# Reshaping a nanobody against a Streptomyces DUF2867 protein

The starting design is a nanobody (VHH) that rests its binding loops on a largely helical, hydrophobic site of a DUF2867 domain-containing protein from Streptomyces.

Starting design: EVQLQASGGGLVQAGGSLRLSCAASRSLSIGYPMGWYRQAPGKQRELVASILGEIYTNYPDSVKGRFAISRDNAENTVYLQMNSLKPEDTAVYYCNTYFGLFGEFWGQGTQVTVSS

Target: MDATEIPTLPFIDEHTTTVEANAAAVWRELDALMHGARGFRVAVSTPGHELALVGHHPFSTYALIFHLDEATSGHTRLTAQTRARFPGRAGTLYRRLVIGTGGHALVVRHMLRRVRKRAPQGRGELRDQPPPTCRQSTT

In silico complex, binder last:
């Protein structure tokens, strides 16, 4: 599957987190995390902006798309989008077990948490801010 | 994170049998997809068995009828029963799980050697 075929996969979900680091630091940690994970092939790699990975196994064909947007205060908004298809009866059961139970969302949130914890520039500077701080802005 | 440990490999005569085991370091949900792959020297890793739930199994023609995958969710263990072994089955055998949609986790391999 090439990058132009990713939009043909059905949308599954999207998760967003804010990382207390600039986009370069977030990219470095994201790239390190994903190069250590098997089952993916890189389809798009635009450092500091977008990392799209694709893969398949007997129960699904899928894409995981990361977007990085550097915010005004040196924070980076990291978004992970999942697109996938689930062929046949086995694919349908797999979708229920992985998506329907919430297991997939937990895995993606774990990935995002790892990037948030490991990005070097964000570790100490904003620890005093409450987690999930909302400053009256909405997305 | 999930750590997988494959075991049960060894040396066996052609026509013999072996049972491989793959244990997970933590409990996996009943029905999580698990698979066995093998890699012979100089060849690419190939699927030899997969299981989803307790009844959705898949085998390539090269092993169909000779290999059987099963699971014991109480022990967090997946098994590969290999019967009627041939010298061409000689390889390092690996287990994996598709934890989440795409988070593959691979165990350490176990060597299977089938002598003529």
């Amino acid at each position: 599957m090439d990058a132009t075929e990713i939009p043909t996969l059905p949308f599954i979900d999207e998760h967003t987190t804010t990382v207390e680091a600039n986009a370069a630091a977030v990219w470095r940690e994201l790239d390190a995390l994903m190069h250590g994970a098997r089952g993916f092939r890189v389809a798009v790699s635009t450092p500091g902006h977008e990392l799209a990975l694709v893969g398949h196994h007997p129960f699904s064909t899928y894409a995981l798309i990361f977007h990085l947007d550097e915010a005004t205060s040196g924070h980076t908004r990291l978004t992970a989008q999942t697109r996938a298809r689930f062929p046949g009866r086995a694919g349908t059961l797999y979708r229920r077990l992985v998506i329907g139970t919430g297991g997939h969302a937990l895995v993606v949130r774990h990935m995002l948490r790892r990037v948030r914890k490991r990005a070097p520039q964000g570790r100490g500077e904003l620890r005093d801010q409450p987690p999930p701080t909302c400053r009256q802005s909405t997305t | 994170e999930v750590q997988l440990q494959a075991s049960g490999g060894g040396l066996v005569q052609a026509g013999g049998s072996l049972r491989l085991s793959c244990a997970a370091s933590r409990s996996l949900s009943i029905g999580y997809p698990m698979g066995w792959y093998r890699q012979a020297p100089g060849k690419q890793r190939e699927l030899v068995a997969s299981i989803l739930g307790e009844i959705y199994t898949n085998y390539p023609d090269s092993v169909k009828g000779r290999f059987a995958i099963s699971r014991d969710n109480a022990e967090n263990t997946v098994y590969l029963q290999m019967n009627s072994l041939k010298p061409e089955d000689t390889a390092v055998y690996y287990c994996n799980t598709y934890f989440g949609l795409f988070g593959e986790f691979w165990g350490q391999g176990t060597q299977v050697t089938v002598s003529s």

All structures are computed, and every binding outcome is inferred from them rather than measured. Numbering runs sequentially along each chain, without an antibody scheme.

In the binder's CDR3 loop, L101 and F102 sit among the target's aromatic side chains, and the backbone hydrogen-bonds to target H57 and Y94. P33 of CDR1 also meets target Y94, while L52 and Y56 of CDR2 cover target A90 and L93.

## L52Y, Y98Q and E104Q

What happens with a tyrosine in CDR2 and two glutamines in CDR3?

The design ranks lower than the start. Binder L52 originally fits against target F59, A90, L93 and Y94, binder Y98 meets target H57 and F59, and binder E104 grazes target R38. The variant cannot be placed reliably. Crowding by the larger tyrosine is plausible, but no single substitution can be blamed.

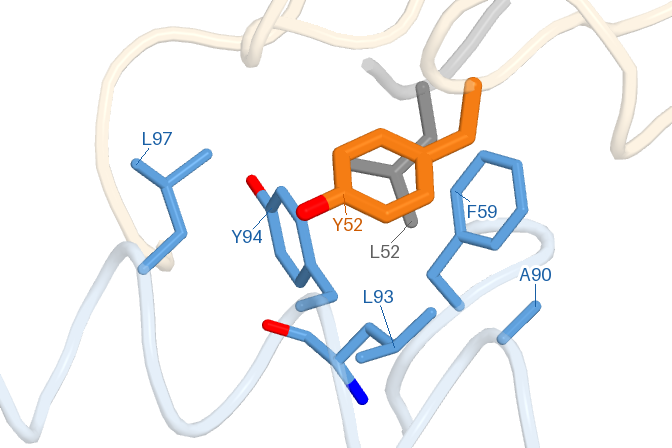
L52Y near target F59, L93 and Y94, with the old side chain gray, the new one orange and target residues blue. Dashes in these pictures mark polar contacts in a single prediction; the text counts only contacts that most of the models share.

## P33V, L52V and F102W

How do two valines and a tryptophan fare?

They are expected to reduce affinity. Binder F102 starts in a pocket of target F40, Y62, L64, H104 and M111, while P33 and L52 both touch target Y94. Tryptophan may overfill the pocket, or V52 may leave a gap, though there is no dependable pose to check.

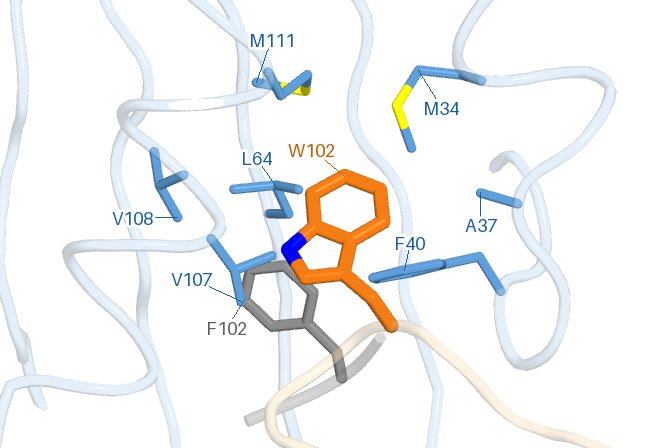
F102W among target F40, L64, V108 and M111.

## L101Q

Can glutamine stand in for this CDR3 leucine?

L101Q is a predicted loss. The leucine lies against target Y62, F86, Y94 and H104, and the variant's placement is uncertain. A polar amide probably gains too little among these rings to repay shedding its water.

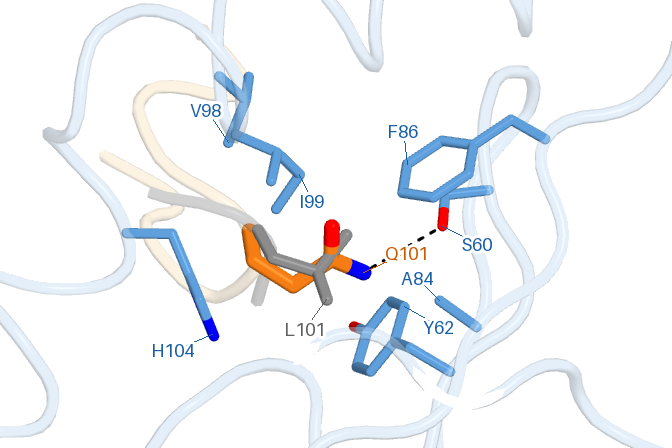
L101Q beside target Y62, F86 and H104.

## Y98L

Does binder position 98 need its ring?

Y98L ranks about level with the start and is not kept. The tyrosine leans on target H57 and F59. Leucine might offer similar nonpolar contact, but the model is too uncertain to show it.

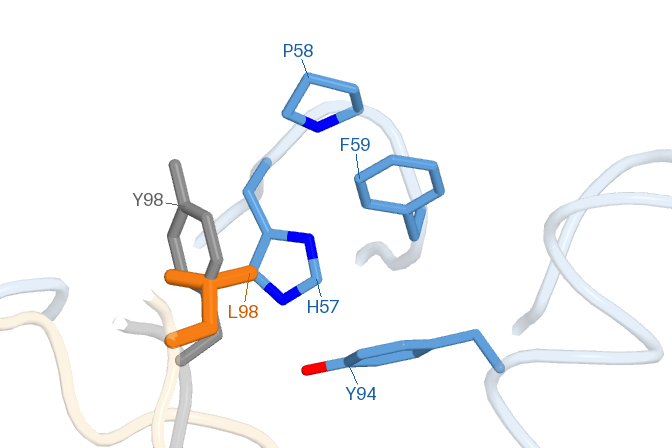
Y98L near target H57, P58, F59 and Y94.

## P33L

What does a longer side chain do here in CDR1?

P33L leaves predicted affinity essentially unchanged, so proline stays. Leucine retains contact with target Y94 and reaches target H57, P58 and F59, while binder Y32 picks up target L97. However, binder L101 loses its backbone hydrogen bond to target Y94, which may cancel the added packing.

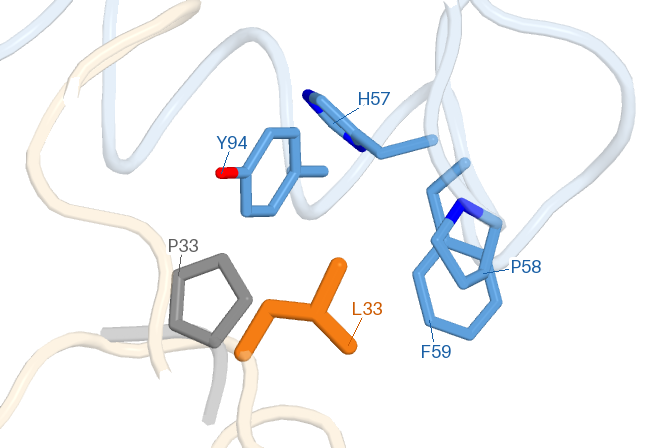
P33L beside target H57, P58, F59 and Y94.

## P33V, L52I, T57P and F99D

What comes of changing all three loops at once?

This design is a poorer predicted binder. Beforehand, binder P33 and L52 share target Y94, binder F99 touches target V107, and binder T57 has no lasting contact. No trustworthy pose emerges. A charge beside valine or a proline constraining CDR2 could be costly, but the effects cannot be separated.

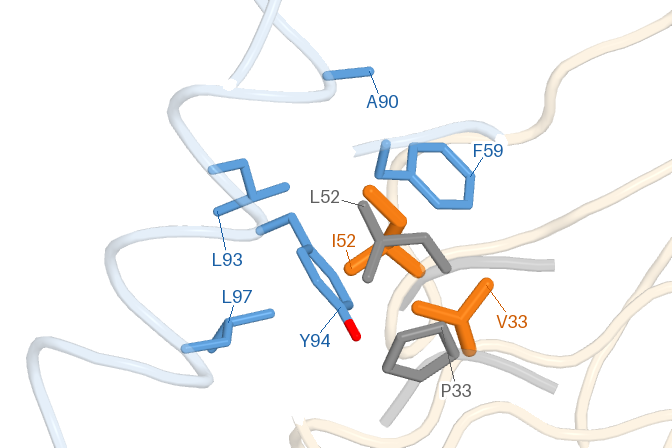
L52I and P33V near target F59, L93 and Y94.

## F99V

Is a smaller hydrophobic residue enough at binder position 99?

F99V ranks about the same and is set aside. Its contact with target V107 disappears, as does the backbone hydrogen bond from binder L101 to target Y94. In possible compensation, binder E104 hydrogen-bonds to the backbone of target G39, and binder R45 no longer sits near the like-charged target R38.

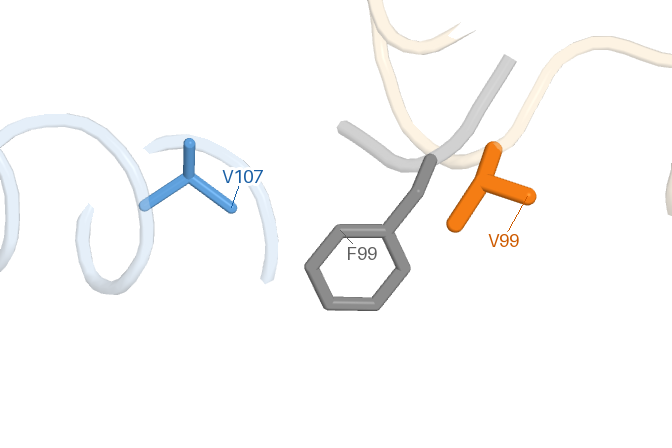
F99V next to target V107.

## G103L

What if this CDR3 glycine acquires a side chain?

G103L is expected to enhance affinity and gives the best design so far. The glycine has no stable contact, whereas leucine brushes target V107 and binder F102 now packs there too. The benefit may come from covering this hydrophobic helix face more fully, or from a less flexible loop.

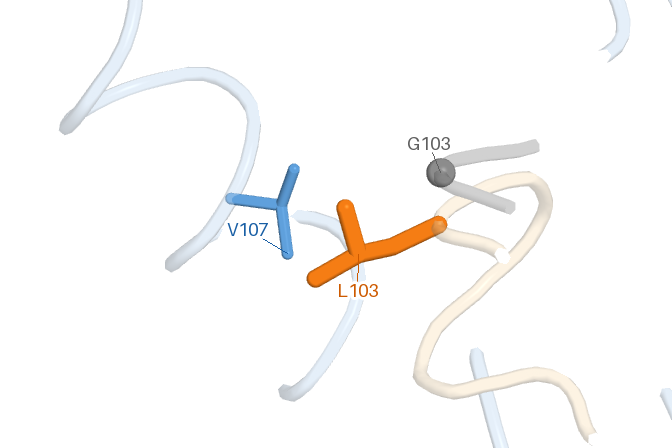
G103L next to target V107.

## I51V, Y56T and G100S

With L103 in place, how do two smaller CDR2 residues and a CDR3 serine perform?

They rank lower than the best design so far. In that design, binder I51 skims target F59, binder Y56 covers target R89, A90 and L93, and the binder's G100 backbone hydrogen-bonds to target Y94. The variant has no reliable placement, so lost ring coverage and a disturbed backbone are only possible causes.

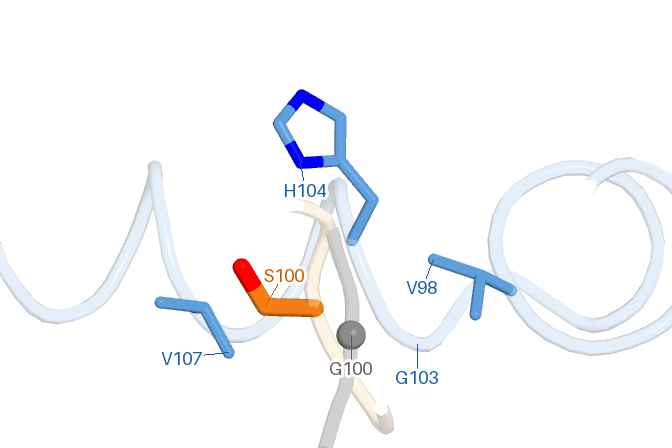
G100S near target V98, G103, H104 and V107.

## I30L, G31F, E54N and L101P

How does a CDR3 proline fare alongside substitutions in CDR1 and CDR2?

The combination is a predicted gain, and all four substitutions carry forward. Binder F31 rests on target L97, which glycine only grazes, while binder L30 and N54 make no steady contact. P101 sits against target F40, Y62 and H104, giving up leucine's contact with target F86 and its backbone hydrogen bonds to target H57 and Y94.

Nearby, binder Y98 gains target Y94 and binder F99 gains target L97 and V98, though binder F102 leaves target Y62. Proline may set the loop in a shape that packs well, but its contribution is not isolated.

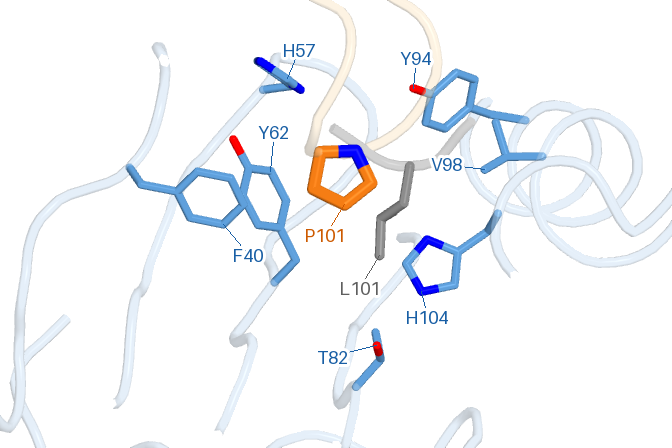
L101P among target F40, Y62, Y94 and H104.

## F99D

What does aspartate do on its own at binder position 99?

F99D is a large predicted loss. The phenylalanine now lies across target L97, V98 and G103, and the variant finds no convincing pose. This patch offers no positive partner, so burying a charge is probably expensive. The earlier tolerance of valine, though in a different design, fits that reading.

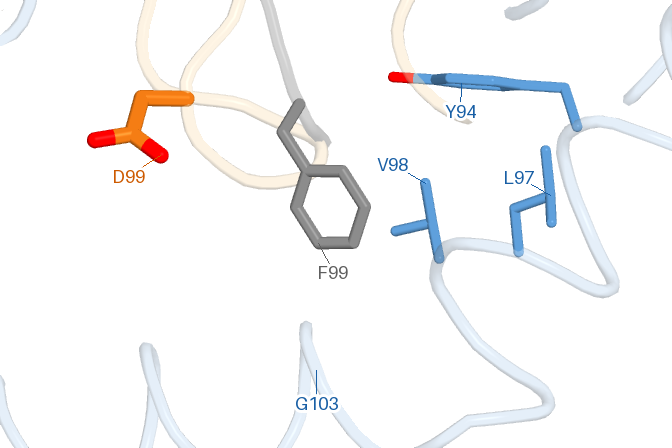
F99D laid onto the earlier design's pose, near target Y94, L97, V98 and G103.

## S29G, F31G and P33A

What follows from shrinking three CDR1 residues?

The design ranks higher and becomes the best design so far. Binder position 29 has no steady contact either way, and G31 only skims target Y94, L97 and V98. Binder A33 keeps target F59 but releases target Y94, and binder F99 loses target L97. These thinner contacts do not explain the predicted gain, though the F31 ring appears dispensable here.

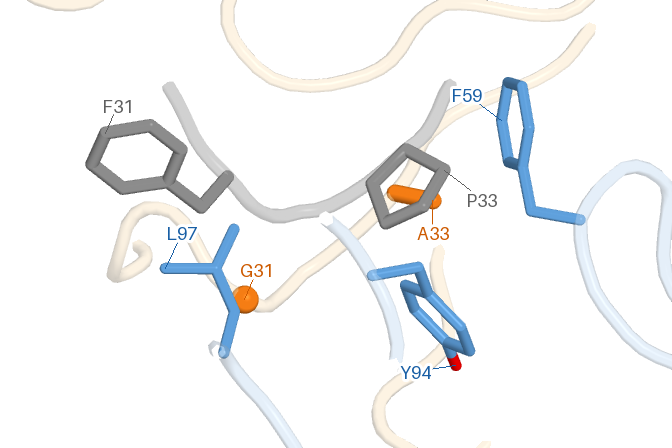
P33A and F31G near target F59, Y94 and L97.

## G100S

How does serine at binder position 100 do by itself?

G100S is expected to reduce affinity. Glycine's backbone hydrogen bond to target Y94 passes to binder F99, and serine makes only glancing contact with target Y94, H104 and V107. Binder P101 and F102 both lose target H104, suggesting that even a small side chain shifts the loop.

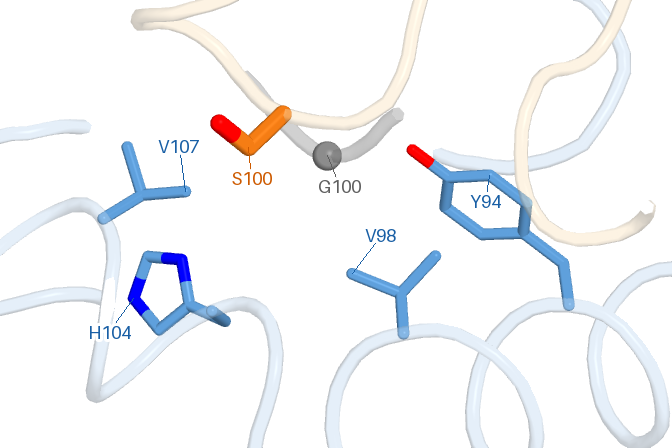
G100S beside target Y94, V98, H104 and V107.

## L30F, Y56N and P101N

What about a CDR1 phenylalanine with asparagines in the other loops?

The result is a far poorer predicted binder. In the best design so far, binder L30 touches target L97, Y56 covers target R89, A90 and L93, and P101 nestles against target F40, Y62, L64 and H104. The variant's pose is unresolved. Polar amides on these largely hydrophobic surfaces are plausible culprits, echoing L101Q, but L30F may contribute.

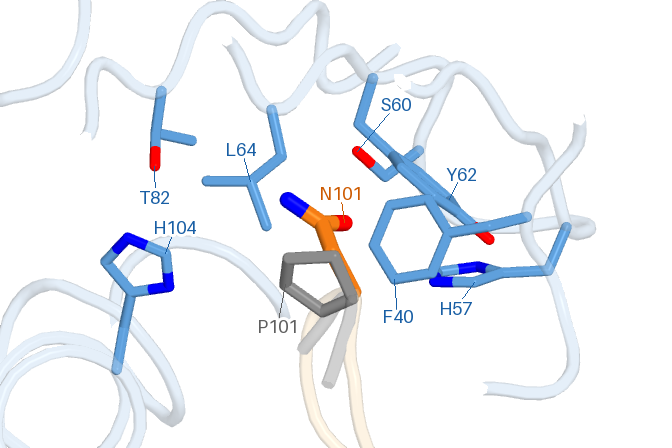
P101N among target F40, Y62, L64 and H104.

## E104I

Does a hydrophobic residue suit binder position 104?

E104I ranks lower, so glutamate stays. Both residues touch target H57, but only glutamate hydrogen-bonds to it. Binder Y32, A33 and Y98 gain packing, while binder S50, F99 and P101 lose target F59, V98 and F40, respectively. The reshuffled contacts apparently do not make up for the missing bond.

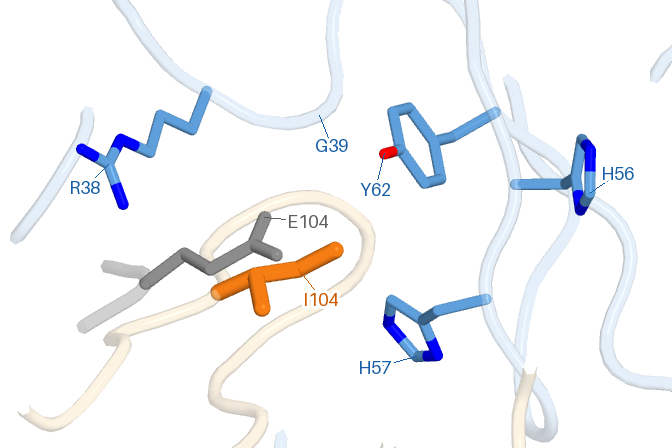
E104I near target R38, G39 and H57.

## What this target wants

The overall best design carries S29G, I30L, P33A, E54N, L101P and G103L, with position 31 back at glycine. It ranks far higher than the start, and its interface is predicted with moderate confidence.

Final design: EVQLQASGGGLVQAGGSLRLSCAASRSLGLGYAMGWYRQAPGKQRELVASILGNIYTNYPDSVKGRFAISRDNAENTVYLQMNSLKPEDTAVYYCNTYFGPFLEFWGQGTQVTVSS

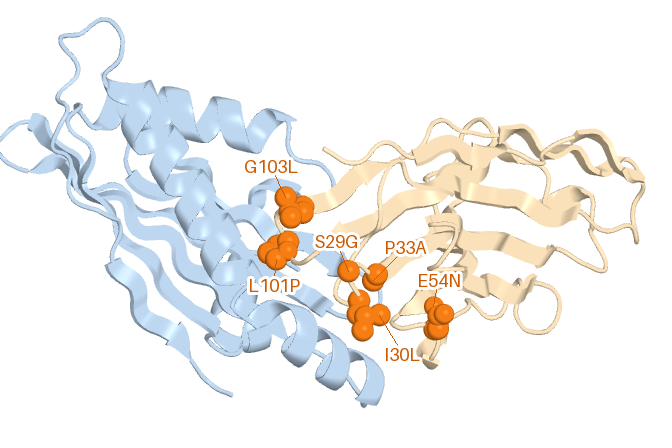
The final complex, with the target pale blue, the binder pale orange and side chains that differ from the start as orange spheres.

The predictions favor a largely hydrophobic CDR3. Binder P101 sits among the target's rings, F102 reaches a pocket including target M34, L64, F66 and M111, L103 covers target V107, and F99 lies on target V98. Two polar links accompany this packing: the backbone of binder G100 to target Y94, and binder E104 to target H57.

Around that core, the favored design keeps nonpolar L52 and aromatic Y56 against the target helix bearing L93. Binder Y98 meets target H57 and Y94, although leucine is tolerated there in the starting design. CDR1 can do with small residues at 31 and 33.

The predictions argue against a charge like aspartate's at binder position 99, serine at 100, polar amides at 101 and loss of the hydrogen-bonding group at 104. Replacing L52, Y56 or F102 also looks unfavorable, but that evidence comes only from combined substitutions.